Our target is a DUF4468 domain-containing protein from Flavobacteriaceae, possibly just one domain of it: MNKIFILFSLVSVLTFGQENYNFQIVNNQLEWQYVYETEMTKSEIEGLLKSNGIFKNLSINENLITGNIENISADYKGAGKTLMGTSFYVLNSTINGFFMFEFKDGKYRISLNGINLRTTNESSYGVISIASANAINPLSAYVIKNSKLRNVFLSNGDAKIYNHTFYTLFDFSKYQIKTTDW

Our starting binder is a nanobody, numbered straight along its chain: QVQLVESGGGSVQAGGSLRLSCAASGNGYIVYVMGWFRQGPGKEREGVASILISTGITYYTDSVKGRFTISQDNAKNTIYLQMNSLKPEDTAMYFCAGRFVRPSPDGGLVESMYWGRGTQVTVSS

Folding the sequences together gives this model.
């Protein structure tokens, strides 16, 4: 029923009352998930995914597409945040992940899993290492404690930044459609 | 234990220039973002400019773009704010701020924000 779909979309777009910013813990693993309404067909979205270098390693089945995103920068500016208002691990990393695209009539669902952060810059003080360049750590290591999302992640703006980044990334209405009628 | 010390404030005529400095110190912490905030008479404190120390990426509030420049000297743990084409509305107390990170005893990271005491900038018509 579209009522539940519309409710999730409105809550995510308005951001008020979005307690977990579309993050959830599934089988003890962190997942970001959102359902979009769309006028686009699965075939049109396939074309966008194939033509855009952001979406890699595509595997396409009847109602399921899987792939990877790599080297994505968190869009703290688009989320209304500043450098000063953004946590170190958010600023000093790029994002990799595994996505699942599931299409139903008039809507699609994105599930982003295996969310990993690659450290971009070395940070140390004397012999004390805070971050090692190119080290890879799961986002869950920063945002989950005792099998729950940390309250600080949900309240300090970090969850809002990631939610905005992923929402914008998978909003296919914003991409230029590559036409076959040339 | 972290200390931020501002300098360079003062009075100038409209159209003039000033250069603010802020030196950061503290054992066991790494500063990763530094910047400037300001508070004018009867106004709330607002962000002005900031810099990501590792890359030099900057941010400016719209009202100062093209007029103010933030820069860094990492050998001295110091940032600067070059303020050109000053306007009376730039009159404010300017505060240095920094976000710092250190290792936690339990293996995570602890982040903190520190403020300087401020330096007054007054721009007369």
């Amino acid at each position: 029923m579209n009522k539940i779909f519309i409710l999730f979309s409105l809550v995510s777009v308005l951001t008020f009352g979005q307690e977990n910013y579309n993050f959830q813990i599934v089988n003890n693993q962190l997942e970001w998930q959102y359902v979009y309404e769309t006028e686009m067909t699965k075939s049109e979205i396939e074309g966008l995914l194939k033509s855009n270098g952001i979406f890699k390693n595509l595997s396409i089945n009847e109602n399921l597409i899987t792939g990877n995103i790599e080297n994505i920068s968190a869009d703290y500016k688009g989320a209304g945040k500043t450098l000063m208002g953004t946590s170190f691990y958010v600023l000093n990393s790029t994002i990799n992940g595994f996505f699942m695209f599931e299409f139903k009539d008039g809507k699609y669902r994105i599930s982003l899993n295996g969310i990993n952060l690659r450290t971009t810059n070395e940070s140390s003080y004397g012999v004390i290492s805070i971050a090692s360049a190119n080290a890879i750590n799961p986002l869950s290591a920063y945002v989950i404690k005792n099998s729950k999302l940390r309250n600080v992640f949900l309240s300090n703006g970090d969850a809002k930044i990631y939610n905005h980044t992923f929402y914008t990334l998978f909003d296919f209405s914003k991409y230029q459609i590559k036409t076959t009628d040339w | 234990q972290v200390q931020l010390v501002e300098s360079g404030g003062g009075s100038v005529q409209a159209g003039g220039s000033l250069r603010l400095s802020c030196a950061a110190s503290g054992n066991g912490y790494i500063v990763y973002v530094m910047g400037w905030f300001r508070q004018g008479p009867g106004k709330e404190r607002e962000g002005v400019a900031s810099i990501l120390i590792s890359t030099g990426i900057t941010y400016y509030t719209d009202s100062v773009k093209g007029r103010f420049t933030i820069s860094q000297d990492n050998a001295k743990n110091t940032i600067y704010l070059q303020m050109n084409s000053l306007k009376p509305e730039d009159t404010a107390m300017y505060f240095c701020a920094g976000r710092f990170v250190r290792p936690s005893p339990d293996g995570g990271l602890v982040e903190s924000m520190y403020w300087g005491r401020g330096t007054q900038v007054t721009v007369s018509s």

The site has two neighboring parts. One is a target loop running from Leu83 to Ser87, followed by helical Phe88 and Leu91. The other is a set of strand residues, including Tyr125, Ile128 and Ile130. The nanobody reaches the site with all three CDRs and some framework. Every structure and outcome here comes from computational prediction, and none has been measured.

We begin with Tyr32Arg, which is predicted to be a major setback for binding. In CDR1, the binder's Tyr32 rests against the target's Ser87, Phe88 and Leu91, and hydrogen bonds to the backbone of Thr86 and Phe88. With arginine, no reliable pose emerges. A flexible, charged chain is probably a poor substitute for a ring in this largely nonpolar spot.

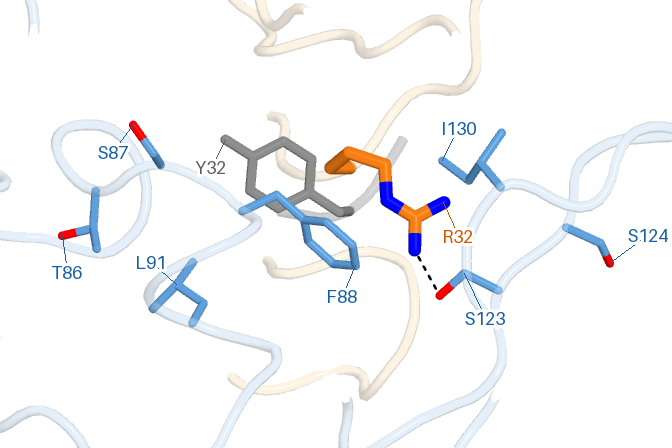
Tyr32Arg near the target's Thr86, Ser87, Phe88 and Leu91, with the old side chain gray, the new one orange and target residues blue. These views use one predicted model apiece and draw its polar contacts as dashes; a bond that most other predictions lack is treated as absent in the text.

Next, Gly98Asp versus the best design so far, still the starting one: the variant is predicted to bind far more weakly. Gly98, in CDR3, only grazes the target's Met84, and the variant cannot be placed with confidence. There may be no room for a side chain here, particularly a charged one beside methionine.

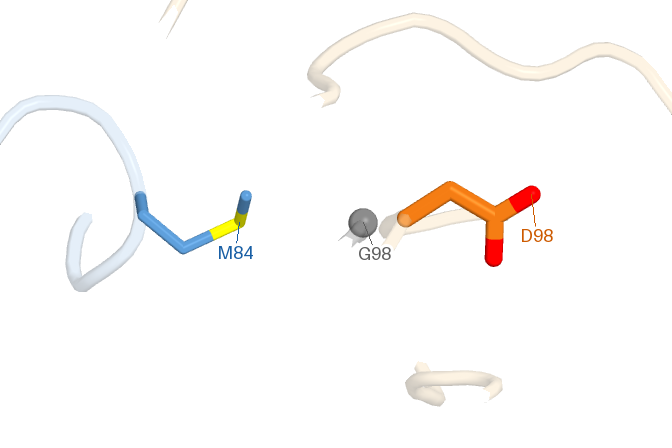
Gly98Asp beside the target's Met84.

The Tyr29Ile + Arg99Leu variant looks, in the prediction, like a much worse binder. Tyr29 in CDR1 just brushes the target's Tyr125, while Arg99 in CDR3 lies against Met84 and hydrogen bonds to its backbone. Leucine's side chain cannot make that bond, but with two mutations and an uncertain pose, we cannot assign the blame.

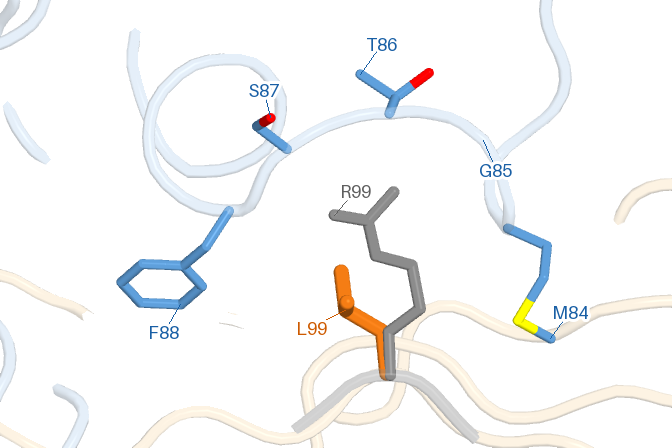
Arg99Leu, laid onto the earlier design's pose, with target residues Met84 through Phe88.

On this prediction, Leu52Thr would make binding weaker. Leu52, in CDR2, sits against the target's Leu83, and threonine keeps that contact. Being shorter and more polar, it probably covers the target's leucine less well.

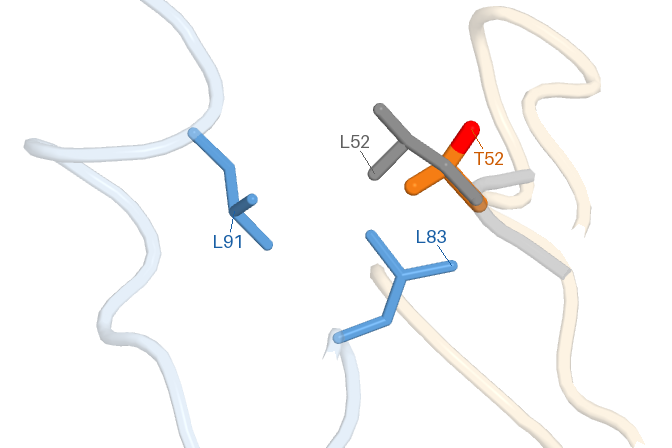
Leu52Thr with the target's Leu83 and Leu91.

The Tyr32Trp variant performs far worse in the model than the best design so far. Tyrosine's contacts around the target's Phe88 give way to an uncertain pose. Tryptophan is aromatic too, so we might infer that its double ring is too bulky for the space.

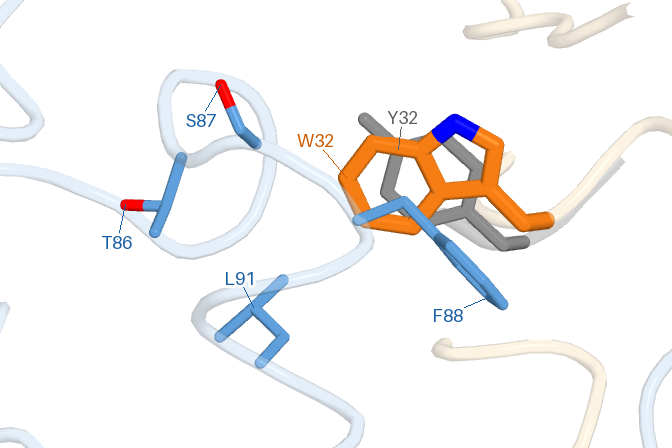
Tyr32Trp with the target's Thr86, Ser87, Phe88 and Leu91.

Introduced into this binder, Glu111Trp is a large predicted setback. Glu111, in CDR3, touches the target's Ser87 and Phe88 and hydrogen bonds to the Phe88 backbone. Tryptophan leaves no trustworthy pose, perhaps because a large ring cannot replace a carboxylate accepting a backbone hydrogen bond.

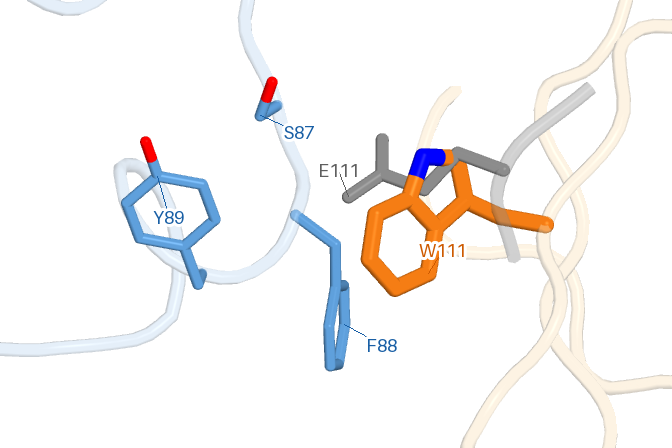
Glu111Trp with the target's Ser87, Phe88 and Tyr89.

Now, Glu111Asp versus the best design so far: the variant is predicted to bind tighter. Aspartate keeps the hydrogen bond to the target's Phe88 backbone, though it gives up the packing against Ser87 and Phe88. That suggests the bond is what matters, and a shorter, less flexible chain may hold it at lower cost. We carry Asp111 forward.

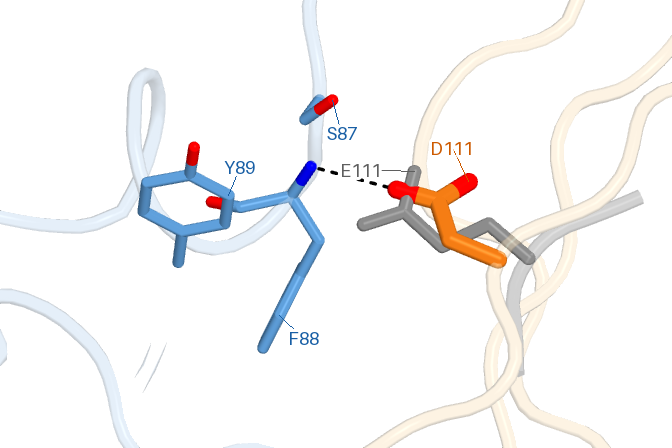
Glu111Asp with the target's Ser87, Phe88 and Tyr89.

The Tyr29Leu variant looks like a far worse binder in the prediction. Tyr29 makes only glancing contact with the target's Tyr125, yet with leucine the pose becomes unreliable. So small a contact does not explain so large an effect.

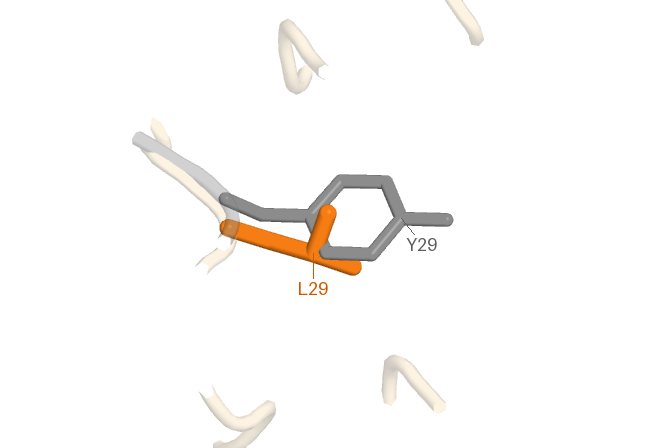
Tyr29Leu, with no target residue close enough to be drawn.

On this prediction, Tyr29Ser + Pro103Leu would make binding stronger. Ser29 skims the target's Tyr125 just as tyrosine did. In CDR3, Pro103 lay against the target's Ile128 and Ile130, whereas Leu103 keeps only Ile130, and the binder's Leu109 loses its own contact with Ile130. These losses do not account for the gain, and neither mutation can be credited alone. We keep both, alongside Asp111.

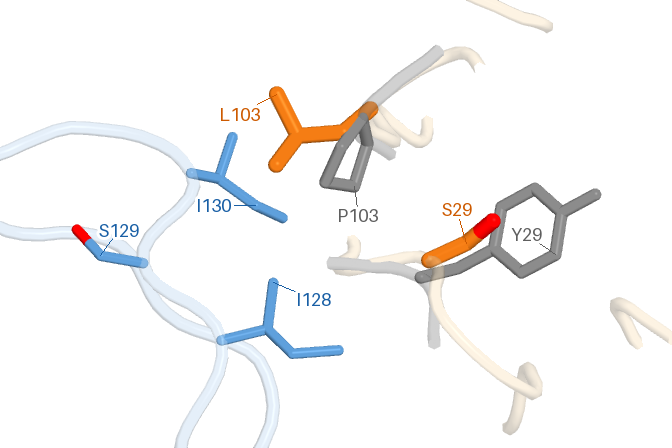
Pro103Leu and Tyr29Ser, with the target's Ile128, Ser129 and Ile130.

Against the target, the Arg99Trp variant is computed to perform far worse than the best design so far. Arginine offers both a long chain to lie against the target's Met84 and a hydrogen bond to its backbone. Tryptophan yields no dependable pose, plausibly because its rigid ring cannot do both jobs in that space.

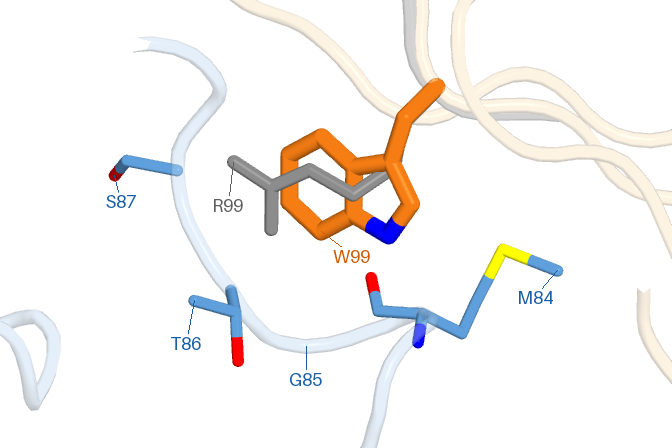
Arg99Trp, laid onto the earlier design's pose, with target residues Met84 through Ser87.

Introduced together, Tyr32Phe + Ser104Gly are a predicted improvement for binding. Phe32 keeps the ring against the target's Ser87, Phe88 and Leu91, but loses tyrosine's backbone hydrogen bonds. Meanwhile, the binder's Arg99 gains a bond to the Thr86 backbone, perhaps taking over a partner the hydroxyl has freed. Position 104, in CDR3, has no lasting target contact before or after, though glycine could let the loop relax. We cannot separate the two effects, and both mutations go forward.

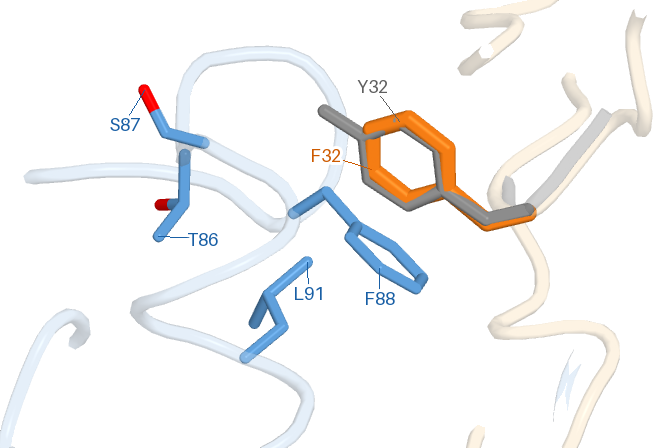
Tyr32Phe with the target's Thr86, Ser87, Phe88 and Leu91.

Then, Val101Asp versus the best design so far: the variant is predicted to bind much more weakly. Val101, in CDR3, nestles against the target's Phe88 and Ile130, and with aspartate the placement is uncertain. Burying a charge against two hydrophobic side chains is probably too costly.

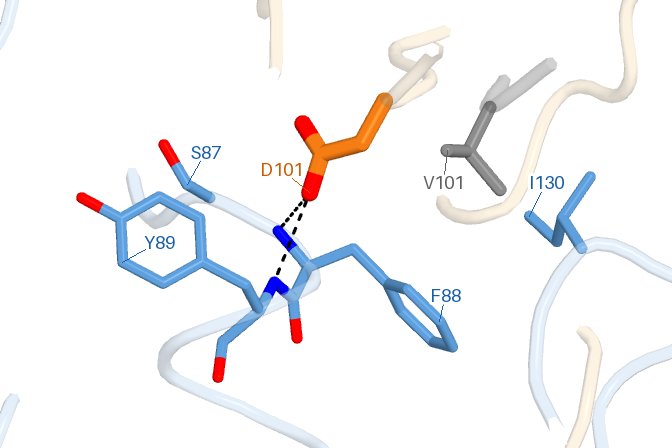
Val101Asp with the target's Ser87, Phe88, Tyr89 and Ile130.

The Leu103Lys variant looks like neither a better nor a worse binder in the model. Lysine touches the target's Ile130 as leucine does, presumably using its hydrocarbon stem while its charge stays in water. We stay with Leu103.

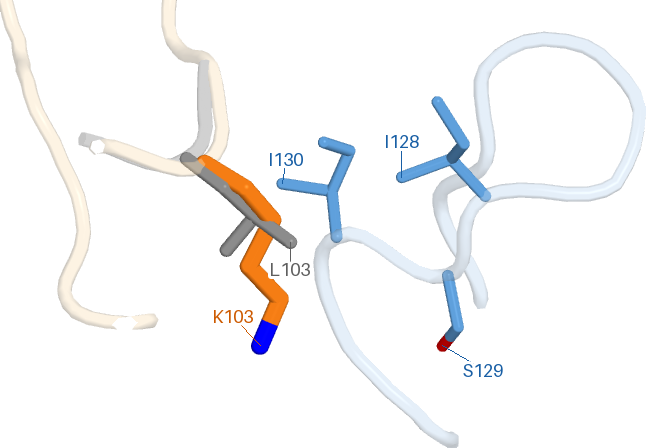
Leu103Lys with the target's Ile128, Ser129 and Ile130.

On this prediction, Ile51His + Arg99Tyr would make binding far weaker. Ile51, in CDR2, hardly meets the target's Leu83, while Arg99 now bonds to the backbone of both Met84 and Thr86. The variant has no convincing pose. Losing arginine would fit the earlier trials at 99, but histidine may also contribute.

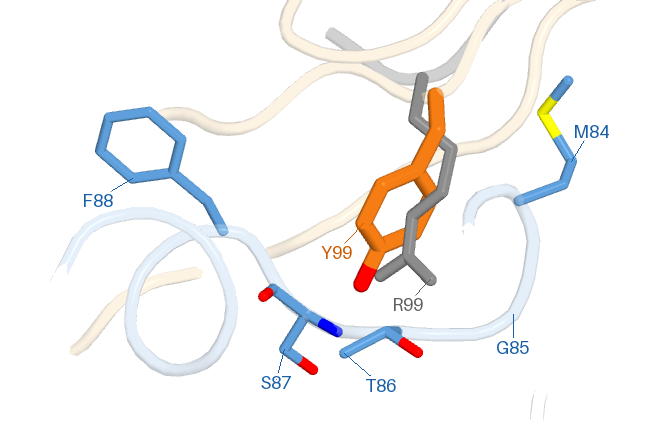
Arg99Tyr, laid onto the earlier design's pose, with target residues Met84 through Phe88.

The Leu52Ile + Leu103Arg variant performs far worse in the model than the best design so far. Ile52 still meets the target's Leu83. Arg103 keeps the contact with Ile130 and adds hydrogen bonds to the backbone of Ser129 and Ile130, while the binder's Arg99 loses its bond to Thr86. Either mutation might shift the fit, and we cannot say which. New hydrogen bonds, then, do not guarantee a better prediction.

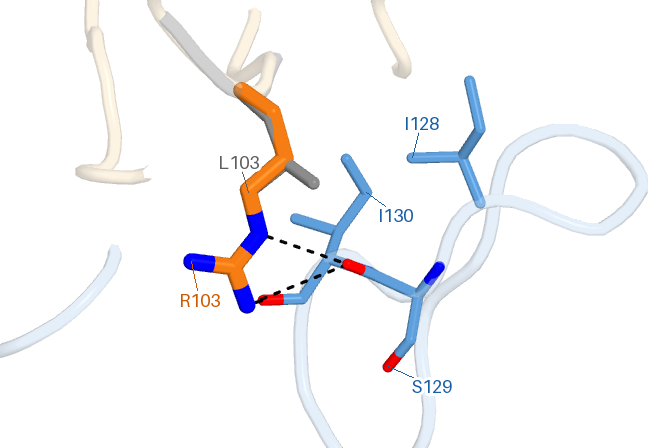
Leu103Arg with the target's Ile128, Ser129 and Ile130.

The best design overall carries Tyr29Ser + Tyr32Phe + Pro103Leu + Ser104Gly + Glu111Asp. It is predicted to bind far better than the start, with a confidently modelled interface. Here is its sequence: QVQLVESGGGSVQAGGSLRLSCAASGNGSIVFVMGWFRQGPGKEREGVASILISTGITYYTDSVKGRFTISQDNAKNTIYLQMNSLKPEDTAMYFCAGRFVRLGPDGGLVDSMYWGRGTQVTVSS

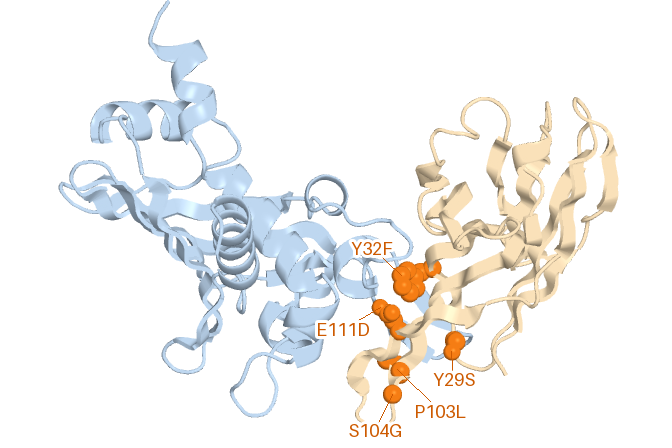
The final complex, with the target pale blue, the binder pale orange and the side chains that differ from the start as orange spheres.

So what does this target want? The predictions favor hydrophobic cover for its nonpolar side chains, together with well-placed hydrogen bonds to its backbone. The target's Met84 is surrounded by the binder's Val33, Phe37, Ala97, Arg99 and Met113, and its Phe88 by Phe32, Val101 and Leu109. Along the strands, the binder's Ile30 meets Ser123, Tyr125 and Ile130, and the backbones of Gly26 and Gly28 bond to Tyr125. Of these binder positions, only 32, 99 and 101 were varied.

On the binder, the predictions favor a single aromatic ring at 32, a small hydrophobic side chain at 101 and leucine at 52. For reaching the target's backbone, they favor arginine at 99 and a short acid at 111. Position 103 accepts leucine or lysine against the target's Ile130, and serine is accepted at 29, although its own contribution is unknown.

They argue against tryptophan at 32, 99 or 111, arginine at 32, aspartate at 98 or 101, threonine at 52 and leucine at 29. Above all, every variant that replaces Arg99 is predicted to bind far worse, so that is a residue to keep.